Student: The target is a STAS domain-containing protein from Hymenobacter: MNKPLTIHAGGHRGCLGLSLRGSCTTPADVAQLEQATRRLLASHPTRLWVDCQQLLEVSASGQRTLLRTESLARAAGVVCYWCGLSAHVLSQLATSGLQQLLQLRSAAEFEGPRYILPE

The starting binder is a nanobody, numbered sequentially rather than by antibody convention: QVQLQESGGGLVQAGSSLRLACAATGSTKSISLMGWYRQAPGKQRGMVAIILKAGLTAYADSVKGRFTISRDNAKNTVYLQMNSLKPEDTATYYCHAFSRKNYYNPNDSSDYWGQGTQVTVSS

Here is the predicted structure of the unmutated complex.
């Protein structure tokens, strides 16, 4: 069974983050990510930290959403760091070349608010 | 270095179509993403449509179903077909290209922008 996407958001302008958990595959998953991203970007941060340690799957529609998220951030002057993507998800992103666009980091390099991270 | 040259803008009536083109020259092999952004006076530059080299696309909600981005890799050119134009589509449209050779090295990335082409849609 695919685990539905859940998103934990937190921080303040100098230290904003998201933690993505489950799968980004359905229209509801896509809408959640877009809404969470839009909310955080509205505060005009300089950086957004995205924890992906528990991101399990990203469908083609999910990849379009990640591309849109990165593009919205760039348009707002926000640098996104995508932390802790699994080898499995990286291989999914490689089919479209999206991994070349994203600024990837290890899980340990996450500099967003730690209270949003998985246990 | 990458240079971007836009064409196809103009003044049209609502309901009309326009097709924008953006030709990339120079070091084009490393371009992974191209797209179109627009900026109306007093607004921030917003994404309109983007396309990866492999063909994955994304659109702003306000243009979905009306605009189509496409890419001719042989000509290093992207197109934006704009149908059913509305006055709210009036803006300067900018071509954008992004390159990165190594996705773990942020210093290997560059953004390139065109000079902009004006699209004006009258009612």
């Amino acid at each position: 069974m695919n685990k539905p996407l859940t998103i934990h958001a937190g921080g303040h302008r100098g230290c904003l983050g998201l933690s993505l958990r489950g799968s980004c595959t359905t229209p509801a998953d896509v809408a959640q990510l877009e809404q969470a991203t839009r909310r955080l970007l509205a505060s005009h941060p300089t950086r957004l930290w995205v924890d992906c340690q528990q991101l399990l799957e990203v469908s083609a529609s999910g990849q379009r959403t990640l591309l849109r998220t990165e593009s919205l951030a760039r348009a707002a002057g926000v640098v996104c760091y995508w932390c802790g993507l699994s080898a499995h998800v990286l291989s999914q992103l490689a089919t479209s070349g999206l991994q070349q666009l994203l600024q990837l980091r290890s899980a340990a390099e996450f500099e967003g608010p730690r209270y949003i991270l998985p246990e | 270095q990458v240079q971007l040259q836009e064409s196809g803008g103009g003044l049209v009536q609502a309901g009309s179509s326009l097709r924008l083109a953006c030709a990339a020259t120079g070091s084009t092999k490393s371009i992974s993403l191209m797209g179109w952004y627009r900026q109306a006076p007093g607004k921030q530059r917003g994404m309109v449509a983007i396309i990866l080299k492999a063909g994955l696309t994304a659109y702003a909600d306000s243009v979905k179903g009306r605009f189509t981005i496409s890419r001719d890799n042989a000509k290093n050119t992207v197109y934006l077909q704009m149908n059913s134009l509305k006055p709210e589509d009036t803006a300067t449209y900018y071509c954008h290209a992004f390159s990165r050779k190594n996705y773990y090295n942020p210093n290997d990335s560059s953004d390139y922008w065109g000079q902009g082409t004006q699209v004006t849609v009258s009612s």

Where do they meet?

Tutor: On a largely helical face. The binder's CDR2 covers target L67, S96 and L98, while CDR3 reaches target R74 and the stretch around L101. All structures and binding effects here are computed, not measured.

Student: Is the Y103P variant a poorer binder than the starting design?

Tutor: No, it is predicted to bind better, and becomes the running best. The CDR3 tyrosine touches target Q99, Q100 and L104. Proline keeps only L104 but adds a backbone-to-backbone hydrogen bond there, and binder Y104 gains target R105. Its rigid ring may settle the loop.

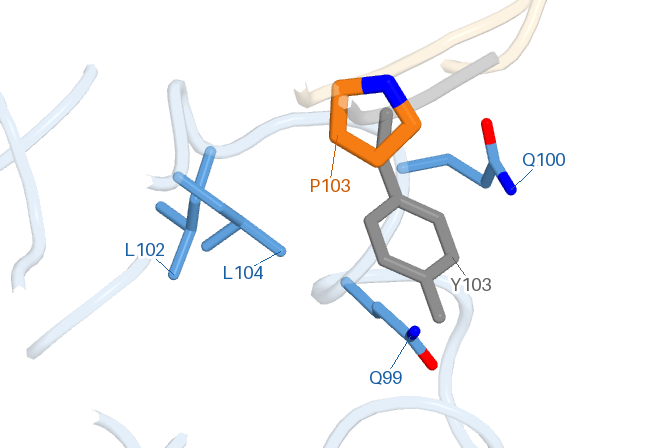
Y103P near target Q99, Q100, L102 and L104, with the old side chain gray, the new orange and target residues blue. Throughout, dashed lines are the polar contacts of just the one model drawn; a bond that most other predictions lack is treated as absent in the text.

Student: If the A54G variant were made, would it lose grip?

Tutor: No, its modelled grip stays about the same. This CDR2 position trades packing against target S96 for a backbone hydrogen bond with it, apparently an even exchange. The running best stands.

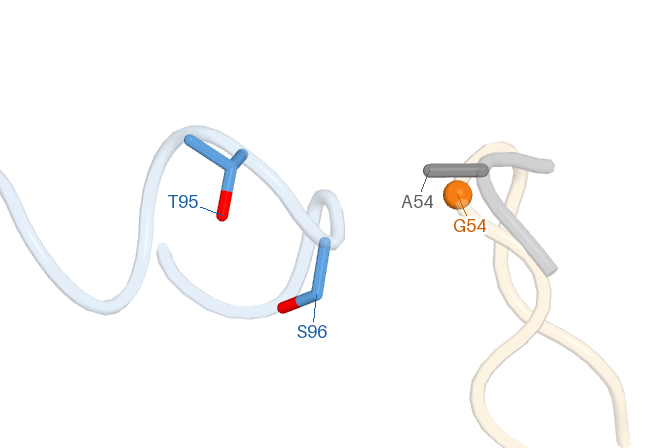
A54G beside target T95 and S96.

Student: So if I introduce L52F+P103L, does binding go down?

Tutor: Yes, predicted binding drops sharply, and both are discarded. Binder L52 normally rests on target L67, S96 and L98, and P103 on target L104. The variant has no reliable placement, so neither new contacts nor blame can be assigned.

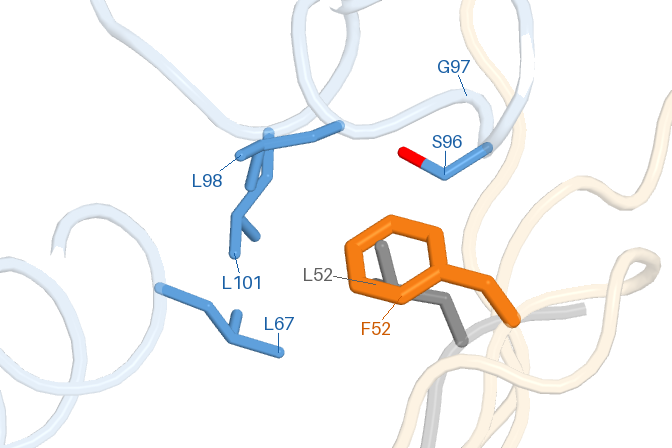
L52F with target L67, S96, G97, L98 and L101.

Student: Is L52P+Y104Q a gain-of-affinity pair?

Tutor: No, it greatly reduces predicted affinity and is dropped. Again the binding arrangement is uncertain. Proline could distort CDR2, while glutamine removes the ring lying against target L104 and R105. Either might matter.

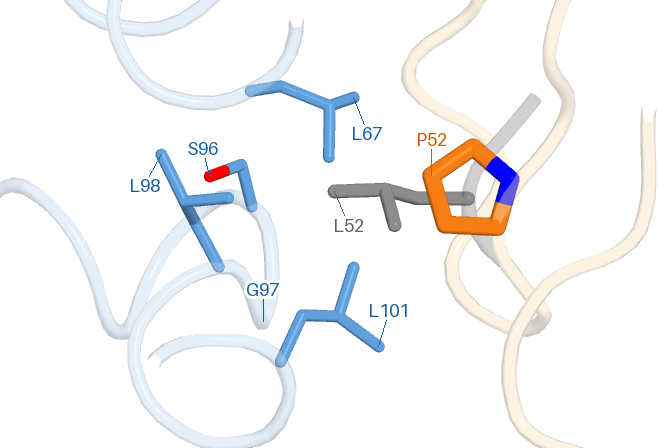
L52P with target L67, S96, G97, L98 and L101.

Student: Assess whether L33I+A58V damages binding.

Tutor: It does; computed binding suffers, so the pair is left behind. In CDR1, isoleucine touches target L101 as leucine does. In CDR2, valine keeps alanine's contacts with target L67 and R68 and adds R64. Binder Y104, however, loses target R105.

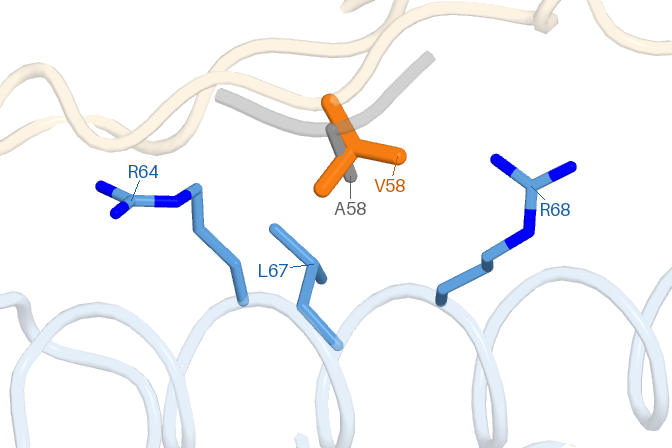
A58V, from L33I+A58V, with target R64, L67 and R68.

Student: Is A58V alone a poorer binder than the running best?

Tutor: No, it is predicted to be equivalent, and is not adopted. Valine again adds target R64, without evident benefit. That implicates L33I in the previous loss, alone or in combination; perhaps its branching fits target L101 less well.

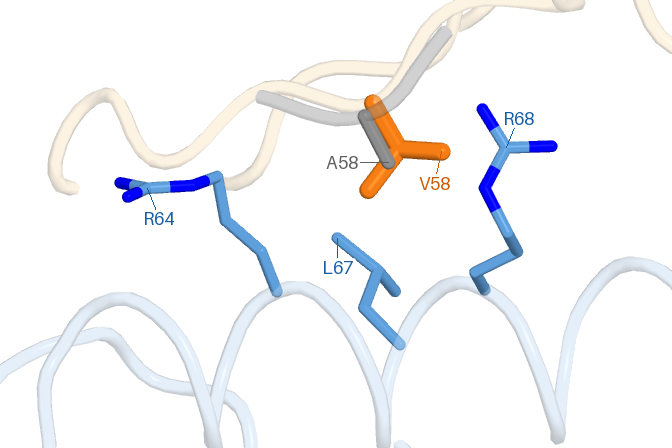
A58V alone, with target R64, L67 and R68.

Student: Would a Y59L+F98L variant lose grip?

Tutor: Yes, its modelled grip loosens, so neither stays. CDR2 position 59 still bonds to target R68 through its backbone, and CDR3 position 98 still touches target R74 and L101. Elsewhere, binder D111 gains a salt bridge to target R74, but binder D61 loses one to target R38, and binder R100 loses its bond to target L102. The smaller residue at 98 may shift the fit, though it isn't isolated.

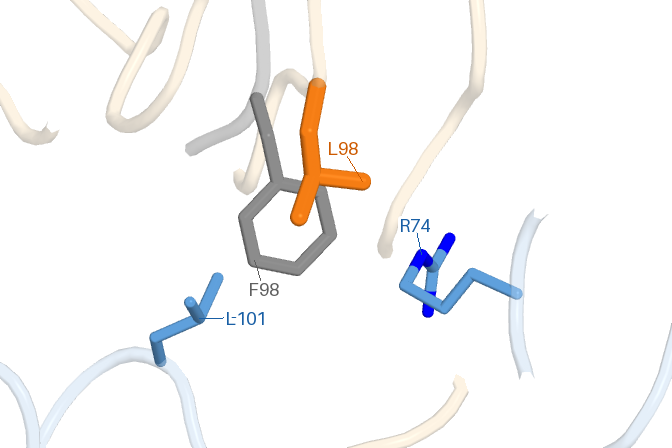
F98L with target R74 and L101.

Student: If I introduce F98Q, does binding go down?

Tutor: Yes, it falls steeply in the prediction, and phenylalanine stays. Glutamine only grazes target R74, Q100 and L101, while binder I50 and L52 both lose target L67. A broad nonpolar ring against leucine and arginine probably anchors the binder in a way a polar amide cannot.

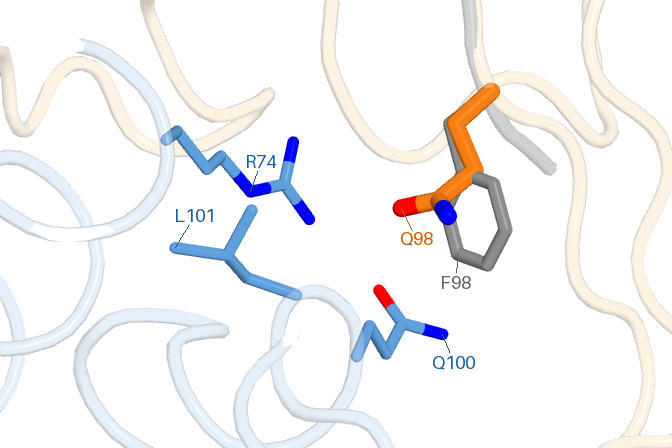
F98Q with target R74, Q100 and L101, the old binder overlaid on the new pose.

Student: Is L56F+Y59F a gain-of-affinity pair?

Tutor: No, it reduces predicted affinity and is set aside. At CDR2 position 56, phenylalanine retains target Q63, R64 and S96 but exchanges L67 for A60. Position 59 keeps its backbone bond. The larger ring may fit poorly at 56, but the lost hydroxyl at 59 could also contribute.

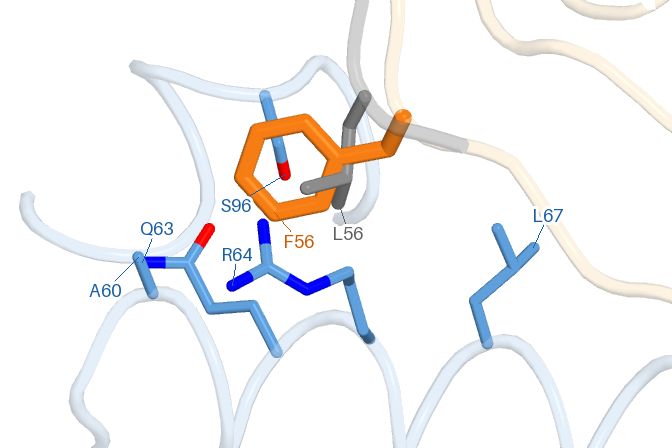
L56F with target A60, Q63, R64, L67 and S96.

Student: Assess whether S32V+P106D damages binding.

Tutor: It doesn't; predicted binding improves, making this the running best. CDR1's serine has no lasting contact, whereas valine meets target Q100 and L101. CDR3's proline only brushes target Q103 and R105, whereas aspartate forms a salt bridge with R105. Both nonpolar burial and charge pairing could help.

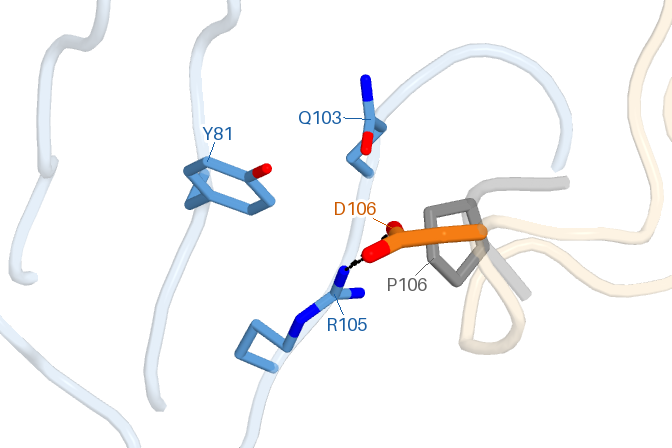
P106D with target Y81, Q103 and R105.

Student: Is the L56I+F98V variant a poorer binder?

Tutor: Yes, it is predicted to be poorer and isn't kept. Isoleucine holds only target S96, giving up Q63, R64, L67 and L98. Valine still reaches target R74 and L101, but presumably covers less than phenylalanine. New hydrogen bonds from binder Y37 and S109 don't compensate.

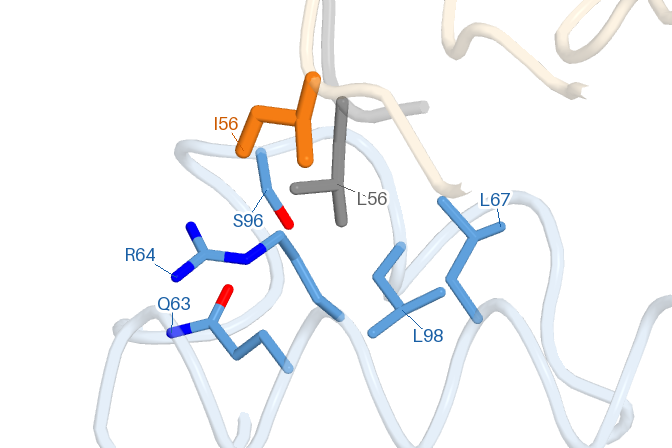
L56I with target Q63, R64, L67, S96 and L98.

Student: If I50V+L52F were made, would it lose grip?

Tutor: Yes, its modelled grip loosens greatly, and both are rejected. In CDR2, valine keeps target L67 and adds S71, but phenylalanine loses L67. Binder V32 also comes off target L101. Every variant replacing L52 fares badly, suggesting leucine's shape matters, although each carries a second substitution.

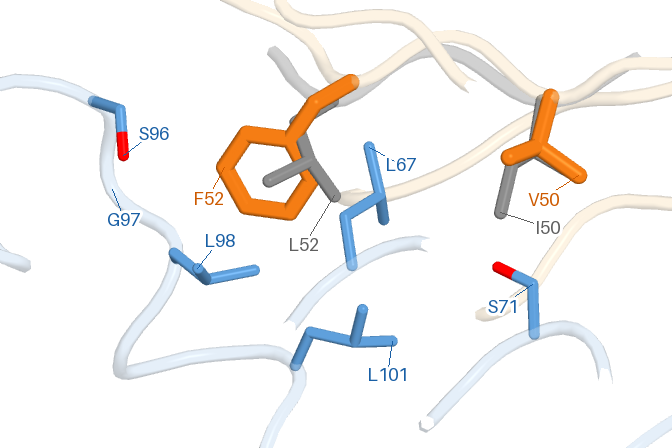
I50V+L52F with target L67, S71, S96, G97, L98 and L101.

Student: So with S30N, does binding go down?

Tutor: No, predicted binding holds steady, and the running best is unchanged. Neither residue at this CDR1 position keeps hold of the target. Elsewhere, binder D106 gains a hydrogen bond to target Q103, while binder L52 loses target L101.

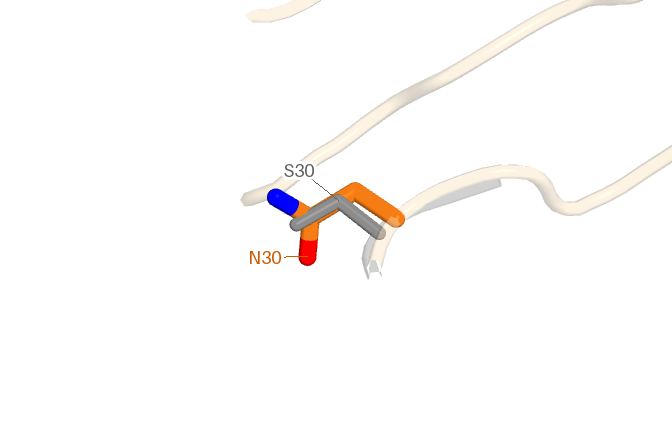
S30N, with no target residue near enough to draw.

Student: Is L56V a gain-of-affinity substitution?

Tutor: No, computed affinity is essentially unchanged, so leucine remains. Valine keeps target R64 and S96 while losing Q63, L67 and L98. Those contacts seem dispensable, which makes F98V the likelier cause of the L56I+F98V loss and weakens lost L67 contact as an explanation for L56F+Y59F.

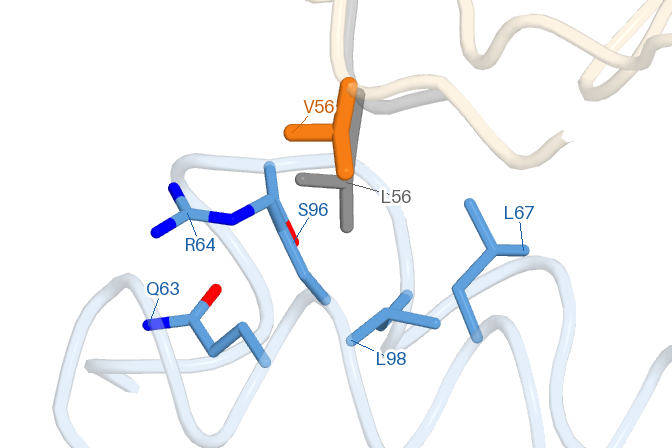
L56V with target Q63, R64, L67, S96 and L98.

Student: Assess whether T57S+R100S damages binding.

Tutor: It does; predicted binding suffers badly, and neither is retained. CDR2 position 57 hardly meets the target either way. Binder R100, despite lying near positively charged target R74, bonds to the backbone of target L101 and L102 and touches Q103. Serine bonds only to target Q100's backbone, so lost reach is the likelier explanation.

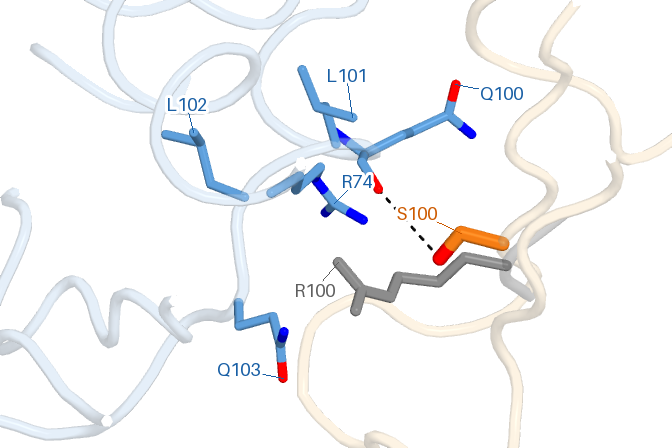
R100S with target R74, Q100, L101, L102 and Q103.

Student: Is the T57A+D106Y variant a poorer binder?

Tutor: No, it is predicted to bind better and becomes the running best. Alanine remains at the fringe. Tyrosine gives up the salt bridge to target R105, but hydrogen-bonds to target R74 and the L101 backbone and rests against L102 and Q103. Combining a ring with a hydroxyl plausibly helps, though D106Y isn't isolated.

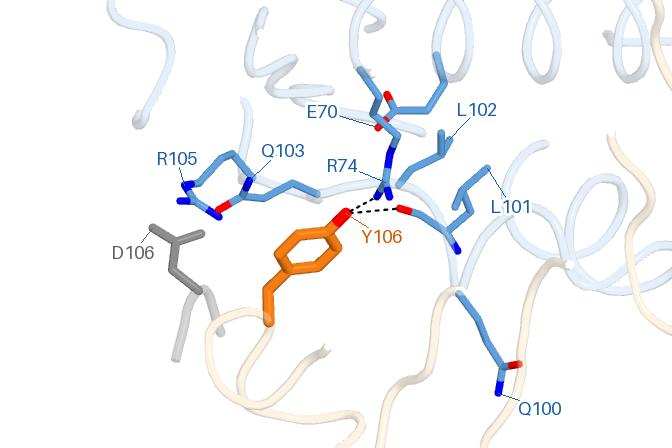
D106Y with target E70, R74, Q100, L101, L102, Q103 and R105.

Student: Which design comes out best overall?

Tutor: That last one, carrying S32V+T57A+Y103P+P106Y relative to the start. It is predicted to bind far better, with a confidently modelled interface: QVQLQESGGGLVQAGSSLRLACAATGSTKSIVLMGWYRQAPGKQRGMVAIILKAGLAAYADSVKGRFTISRDNAKNTVYLQMNSLKPEDTATYYCHAFSRKNPYNYNDSSDYWGQGTQVTVSS

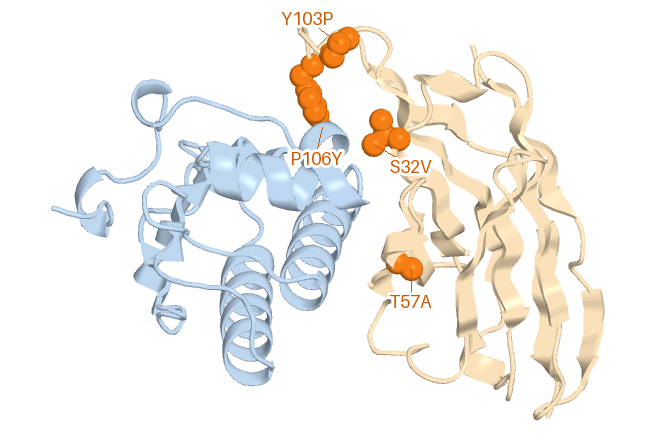
The final complex, target pale blue and binder pale orange, with side chains differing from the start as orange spheres.

Student: What does this target want from a binder?

Tutor: The predictions favor nonpolar cover over two patches. Binder I50 and L52 cover the one around target L67; binder V32, L33 and especially aromatic F98 surround target L101. They also favor proline at binder 103, tyrosine at 106 bridging target R74 and the L101 backbone, and a long arginine at 100 reaching the target backbone. Binder D61 supplies a negative charge for target R38 and R68.

Binder positions 30, 54, 56 and 58 tolerate modest changes. The predictions argue against a polar residue at 98 and, less firmly because the substitutions come in pairs, against shrinking 98 or 100, isoleucine at 33, and phenylalanine or proline at 52.